Researcher: The target is a nucleotidyltransferase family protein from Hyphomicrobiales, possibly a single domain of it: MSKTDVMERLRQDQRDLRSRGVVSAALFGSVARGDAGPESDIDIVVRLDERRVPKGLGFFGFLDDLQQDLGRMLGRSVDVIPEPRPGSRLEREIAKDRSVVF

The starting binder is this nanobody, numbered sequentially along its chain: QVQLQESGGGTVQPGGSLKLSCSAAPEFSRKNYVFGWFRQAPGQEREFVAGISFDGIFAYYADSVKGRFTISRDNAMNAVYLQMNSVKAEDTAVYYCAAVRLSGSGSIPGGSIYWGQGTQVTVSS

Structure prediction before any mutation:
């Protein structure tokens, strides 16, 4: 599944994702760079509406559910992380190949 | 025998610092576990303090400790830490390390949470 296919599938699901509290989503990693193999994970960074997502341990359960649901939709292993802190090393690494979906 | 073991509790003055450690048994090295810290003051329900993803990439904090406490983990040592800075009287509690198995169900069922024995933190002048 190509970068373009992944982005199109995620955009088709955008309303449902927003209804669950996803404010924005972007691809990063090998799929975003265009060098993914058939078994590569799809790396997705999301911004979440804190008012609409569970708190505490529920936050981690929410991300895991989202990850599993997107994996079923895309037919690939998906890794979902929340937006890292501004200025962090991880933010800078993601920025290198970030591809905004919505 | 011991699955999760806390250490580092004690007495600390308001505004001071204390670091808690949690040693986890090897079975908790699998990536479907999330680690966290909870606390319970006398007569209160056990409350969430902080959690950290398996790979340590992201953490989540209760509002009451955000900016003052930092959770971290060392996967090589199979350890989780809670750095408590700028402590307040209301931080007095028994602190519990927890390991939570993710199941892909959205909710974290109570039967998937493993608890340590707890370590007392007392903030007093």

Modeller: Every structure and binding effect described here is a prediction, and nothing has been measured.

Researcher: What does G to S at position 104, in the binder's CDR3, do?

Modeller: It is computed to be strongly unfavorable. G104 makes a backbone hydrogen bond to the target's D64, on a helix, and with serine the binder has no reliable pose. The loop, as arranged in this design, may accommodate a side chain poorly. The starting sequence remains the working design.

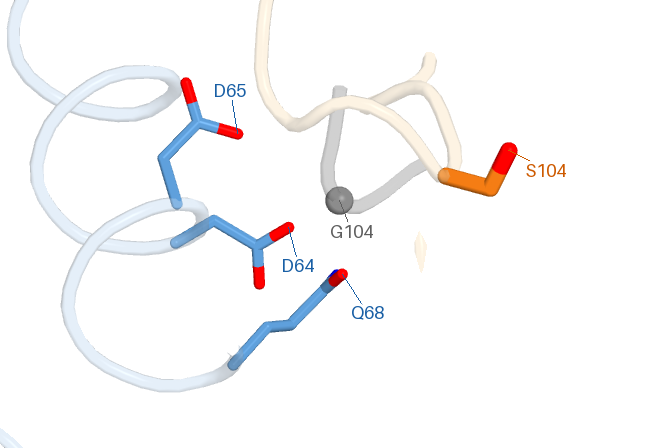
G to S at binder position 104 beside D64, D65 and Q68, with the old side chain gray, the new one orange and target residues blue. Only one of the repeated predictions is pictured each time, with dashes for its possible hydrogen bonds; some don't hold up in repeat predictions, and the text doesn't count them.

Researcher: And G to S at position 106, in the same loop?

Modeller: That is computed to be highly unfavorable too. The backbone of G106 hydrogen-bonds to the target's D65, whereas serine only grazes that residue. Glycine can adopt backbone angles that other residues resist, which may be what permits the bond.

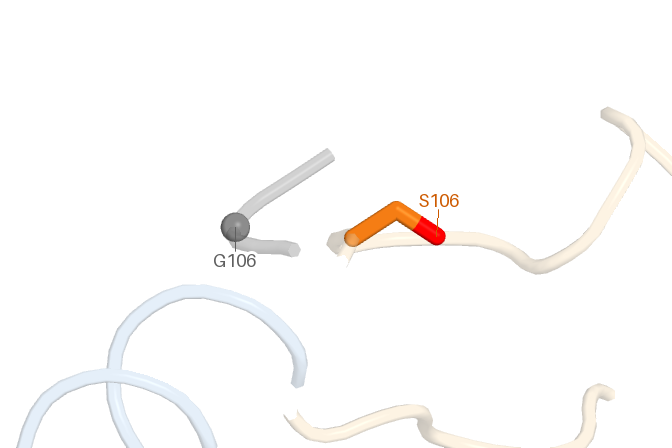
G to S at binder position 106, with the old binder laid onto the new pose and no target residue near enough to draw.

Researcher: What about Y to R at position 60, in CDR2?

Modeller: The replacement is computed to be neutral, so tyrosine stays. The binder's Y60 lies against the target's K55, G56, F59 and F60. Arginine keeps the phenylalanine contacts, gives up K55 and G56, and forms a salt bridge with the target's E50. The gain and loss seem to cancel.

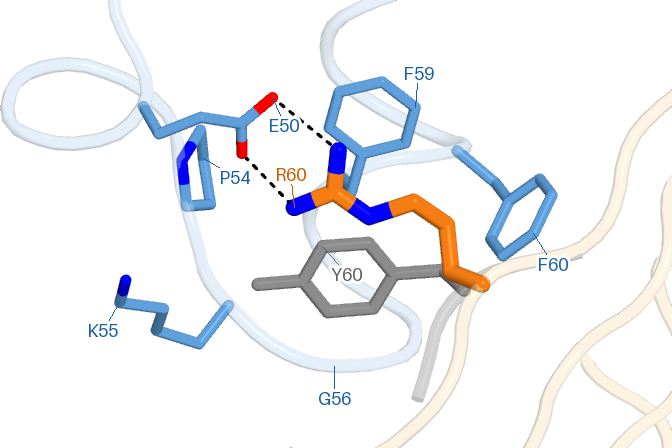
Y to R at binder position 60, with target residues E50, P54, K55, G56, F59 and F60.

Researcher: How does L to V at position 102, in CDR3, fare?

Modeller: It is computed to be unfavorable by a wide margin. L102 rests against the target's D64, and the valine variant cannot be placed with confidence. Valine is shorter and branches closer to the backbone, so it may lose that contact or alter the loop's shape.

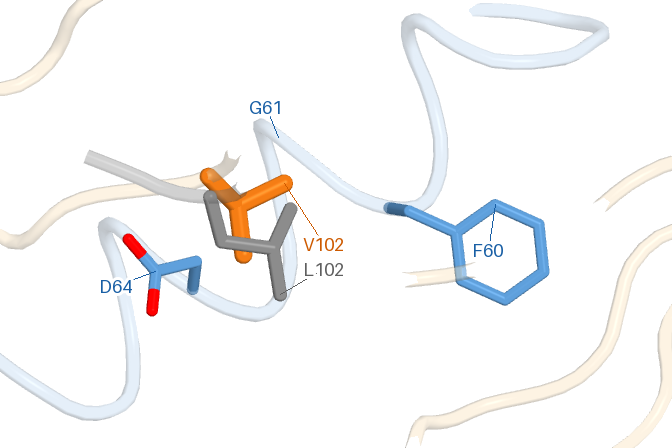
L to V at binder position 102, with the target's F60, G61 and D64.

Researcher: Suppose we combine G to I at position 51, in CDR2, with G to L at position 104.

Modeller: The pair is computed to be strongly unfavorable. G51 sits just within reach of the target's F60, and G104 supplies the backbone bond to the target's D64. With both enlarged, no dependable pose emerges. Crowding is plausible, but this variant cannot tell us which replacement is responsible.

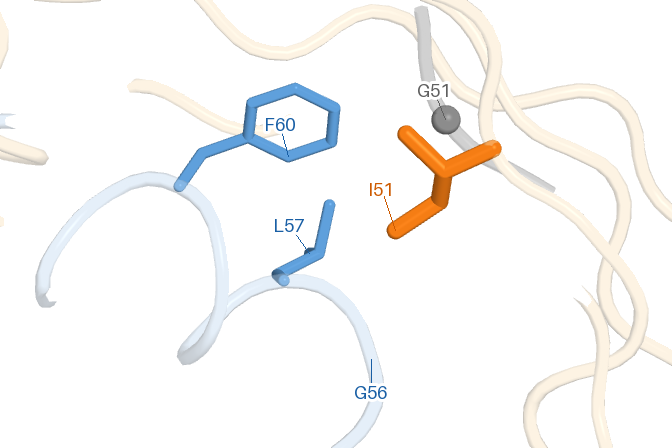
G to I at binder position 51, with the target's G56, L57 and F60.

Researcher: What about F to S at position 58, in CDR2, together with L to Y at position 102?

Modeller: Together they are computed to be very unfavorable, and the pose becomes uncertain. The binder's F58 covers a hydrophobic patch formed by the target's F59, F60, L63, I81 and P82. Serine removes that ring, while tyrosine puts a larger group where leucine meets the target's D64. Either could contribute.

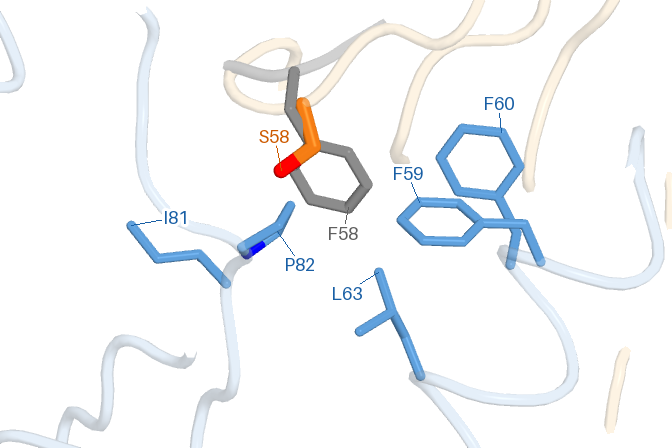
F to S at binder position 58, with the target's F59, F60, L63, I81 and P82.

Researcher: How about G to A at position 106?

Modeller: This variant is computed to be strongly unfavorable. Alanine only brushes the target's D65, losing glycine's backbone hydrogen bond, and the bond from the binder's G104 to the target's D64 disappears as well. A mere methyl group seems enough to shift this stretch of CDR3.

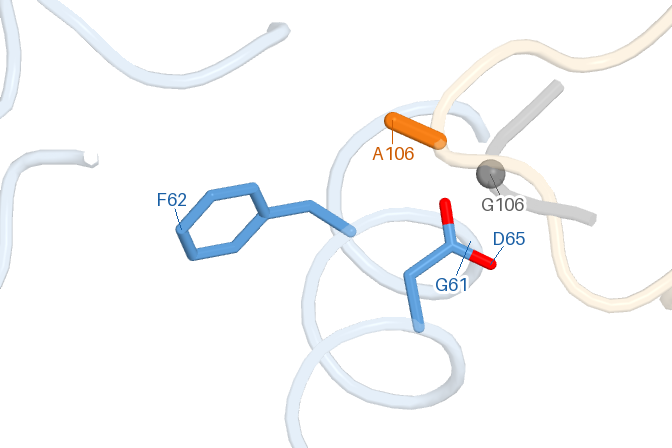
G to A at binder position 106, with the target's G61, F62 and D65.

Researcher: What happens with G to N at position 51?

Modeller: The effect is computed to be large and unfavorable, with no trustworthy pose. Glycine's slight contact with the target's F60 explains little by itself. I infer that its value lies in leaving room for the ring or for neighboring binder residues.

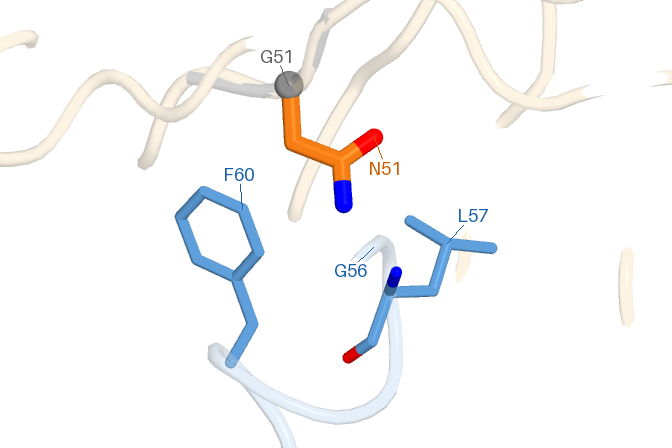
G to N at binder position 51, laid onto the earlier design's pose, with the target's G56, L57 and F60.

Researcher: And G to Y at position 51?

Modeller: Tyrosine is also computed to be highly unfavorable. An aromatic side chain could in principle stack with the target's F60, but the binder again lacks a settled pose. Polar and aromatic replacements fare alike here, which suggests a shortage of space.

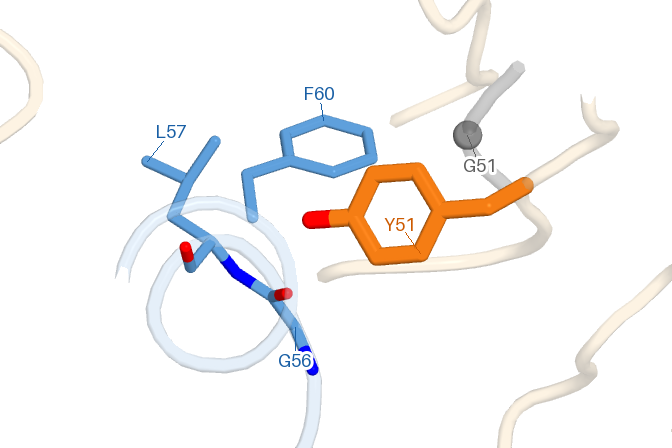
G to Y at binder position 51, with the target's G56, L57 and F60.

Researcher: What about V to T at position 34, in CDR1, with G to I at position 106?

Modeller: That combination is computed to be strongly unfavorable and leaves the pose unresolved. V34 offers a nonpolar surface to the target's F60, and threonine swaps one of its methyls for a hydroxyl. Isoleucine displaces the glycine that bonds to the target's D65. Given the serine and alanine variants, position 106 could account for the result, so threonine's effect is unknown.

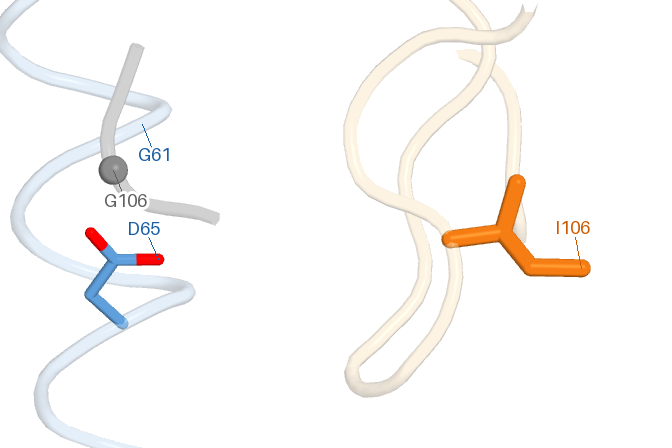
G to I at binder position 106, laid onto the earlier design's pose, with the target's G61 and D65.

Researcher: How does S to G at position 53, in CDR2, come out?

Modeller: It is computed to be very unfavorable, with no convincing pose. S53 has only a glancing contact with the target's F60, so the contacts do not explain a loss this large. Glycine may loosen CDR2.

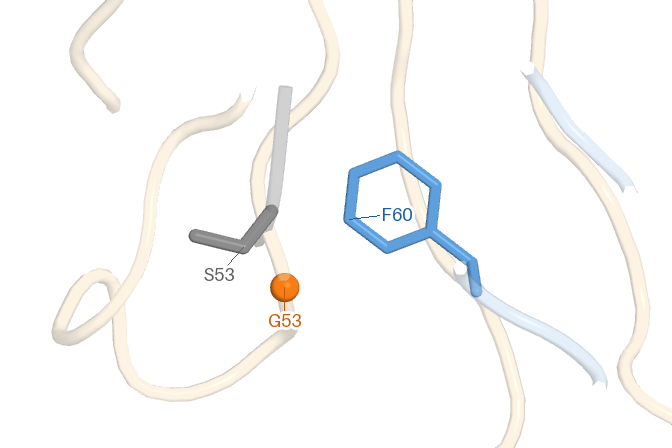
S to G at binder position 53, with the target's F60.

Researcher: What does I to R at position 57, in CDR2, do?

Modeller: It is computed to be favorable, and this variant becomes the working design. Isoleucine scarcely reaches the target's L90. Arginine lies against it and forms a salt bridge with the target's D79, on a strand. Its long hydrocarbon stem and charged tip seem to suit a leucine near an aspartate. The gain comes despite the binder's S105 losing its backbone hydrogen bond to the target's D65.

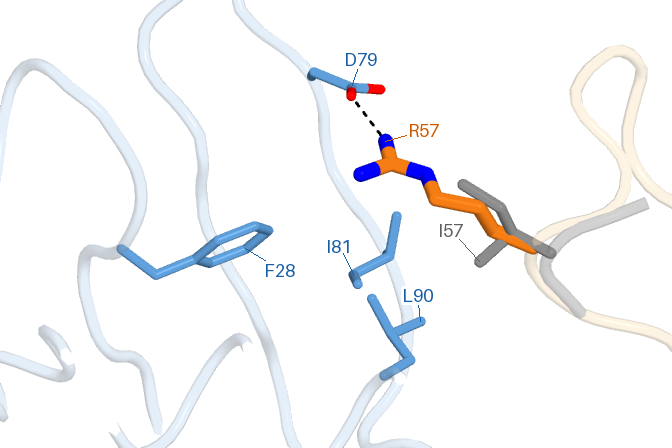
I to R at binder position 57, with the target's F28, D79, I81 and L90.

Researcher: On that design, what about Y to R at position 60 plus S to R at position 105, in CDR3?

Modeller: The pair is computed to be neutral and is not kept. The binder's R60 again trades the target's K55 and G56 for a salt bridge with E50, retaining F59 and F60. R105 turns serine's faint contact with the target's D65 into a backbone hydrogen bond. New polar contacts do not guarantee a better prediction.

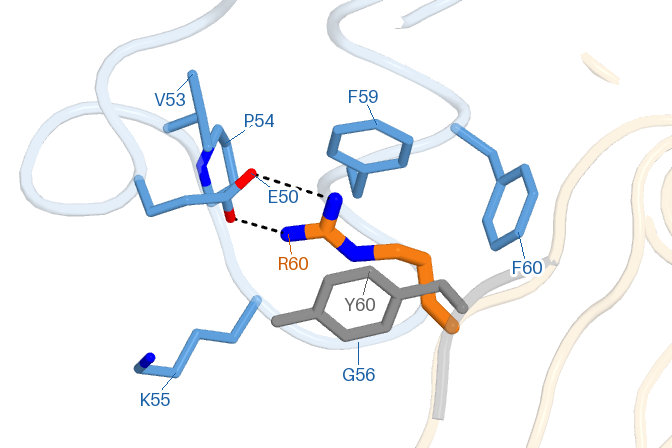
Y to R at binder position 60, with the target's E50, V53, P54, K55, G56, F59 and F60.

Researcher: And R to T at position 57?

Modeller: That is computed to be strongly unfavorable, so arginine stays. Threonine loses the salt bridge to the target's D79 and only skims its I81 and L90. Like isoleucine, it is short and uncharged, which supports the idea that reach and positive charge matter here.

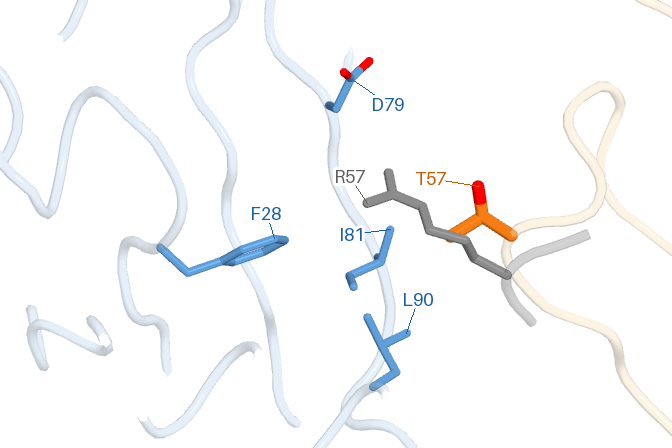
R to T at binder position 57, with the target's F28, D79, I81 and L90.

Researcher: What does G to S at position 104 do in the current working design?

Modeller: This time it is computed to be neutral, and glycine is retained. Serine gives up the backbone bond to the target's D64 and lightly touches its Q68. The same replacement is very costly in the starting design, so the binder's R57 may provide an anchor that reduces reliance on this part of CDR3.

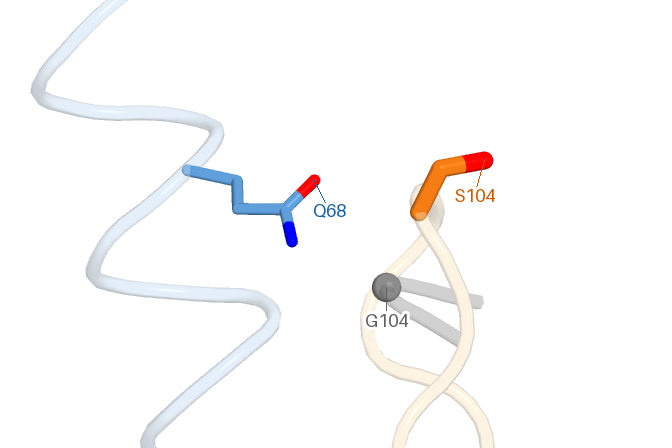
G to S at binder position 104, with the old binder laid onto the new pose and the target's Q68 drawn.

Researcher: How about I to W at position 108, in CDR3?

Modeller: The result is computed to be essentially unchanged, so isoleucine stays. I108 rests on the target's L57. Tryptophan keeps that contact and extends over the target's G58 and G61. There appears to be room for a large ring, but the extra coverage brings no predicted benefit.

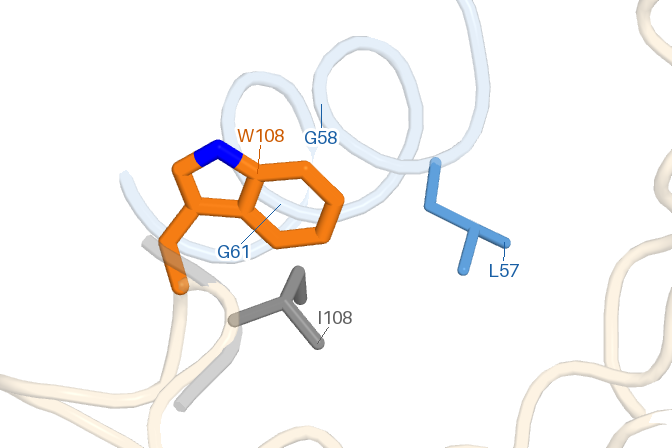
I to W at binder position 108, with the target's L57, G58 and G61.

Researcher: What about F to T at position 58 with A to T at position 59, both in CDR2?

Modeller: The pair is computed to be favorable, and both replacements enter the working design. The binder's T58 keeps contact with the target's F60 and P82 but gives up F59, L63 and I81. The binder's T59, like alanine, only brushes the target's F60. Meanwhile the binder's R57 gains contact with the target's I81, so a smaller neighbor may let it settle closer. Neither threonine can be credited alone.

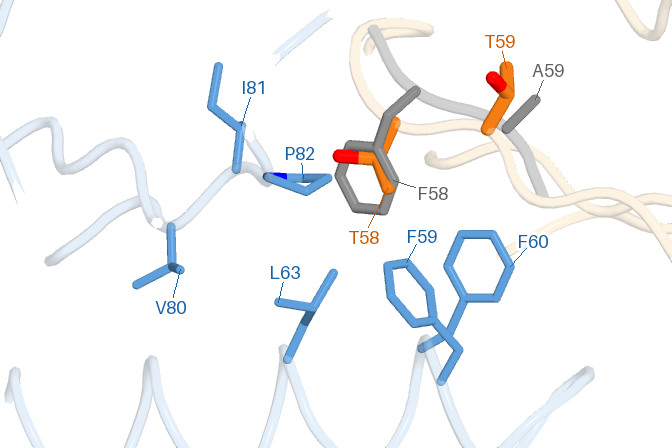
F to T at binder position 58 and A to T at position 59, with the target's F59, F60, L63, V80, I81 and P82.

Researcher: And Y to N at position 60?

Modeller: Asparagine is computed to be unfavorable, so tyrosine stays. It hydrogen-bonds to the backbone of the target's G56 and still meets the target's F59 and F60, but loses K55. Since arginine is tolerated here, the cost probably reflects a shorter side chain covering less surface, more than the missing ring itself.

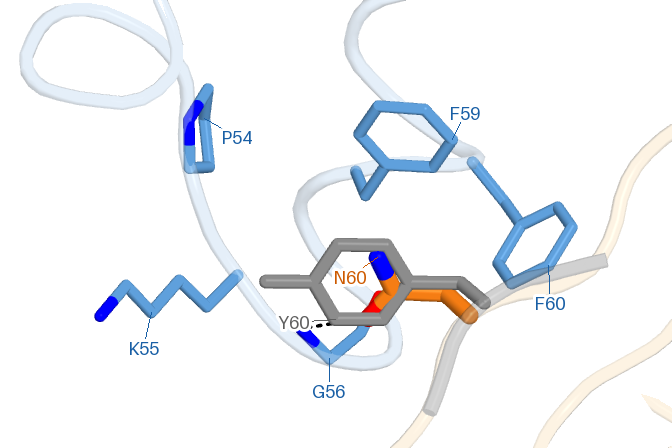
Y to N at binder position 60, with the target's P54, K55, G56, F59 and F60.

Researcher: Which design is best overall?

Modeller: The one carrying I to R at position 57, F to T at position 58 and A to T at position 59. Together these are computed to be strongly favorable relative to the start, with a confidently predicted interface. Its sequence is: QVQLQESGGGTVQPGGSLKLSCSAAPEFSRKNYVFGWFRQAPGQEREFVAGISFDGRTTYYADSVKGRFTISRDNAMNAVYLQMNSVKAEDTAVYYCAAVRLSGSGSIPGGSIYWGQGTQVTVSS

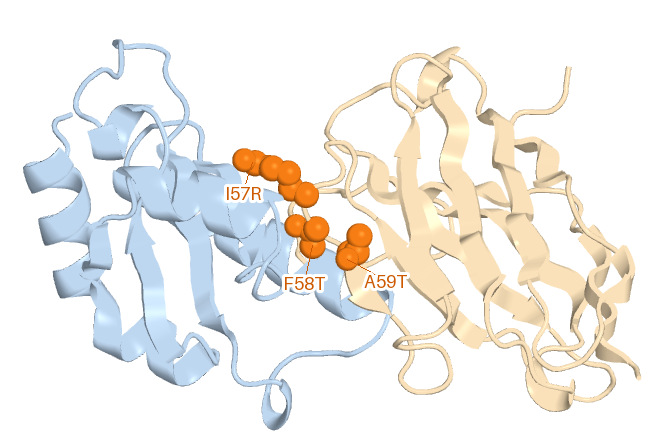
The whole final complex, with the target pale blue, the binder pale orange and side chains that differ from the start as orange spheres.

Researcher: So what does this target want from a binder?

Modeller: The predictions favor nonpolar cover for the target's helical L57 and F60. The binder's framework residues F38 and F48, with V100 and I108, surround L57, while the binder's V34, T58 and Y60 meet F60. Binder position 60 does best with a large side chain, tyrosine or arginine. At binder position 57, the predictions favor arginine, long enough to lie along the target's I81 and L90 and charged to pair with D79. Next to it, the threonine pair is preferred to phenylalanine and alanine.

In CDR3, the binder's L102 and the backbone of G104 engage the target's D64, although serine at 104 is tolerated once R57 is present. The predictions argue against a short side chain at binder position 57 or 60. In the starting design they also disfavor adding side chains at G51 or G106, reducing S53 to glycine and shortening L102 to valine. Extra bulk at 108 and extra polar contacts at 60 and 105 bring no computed gain.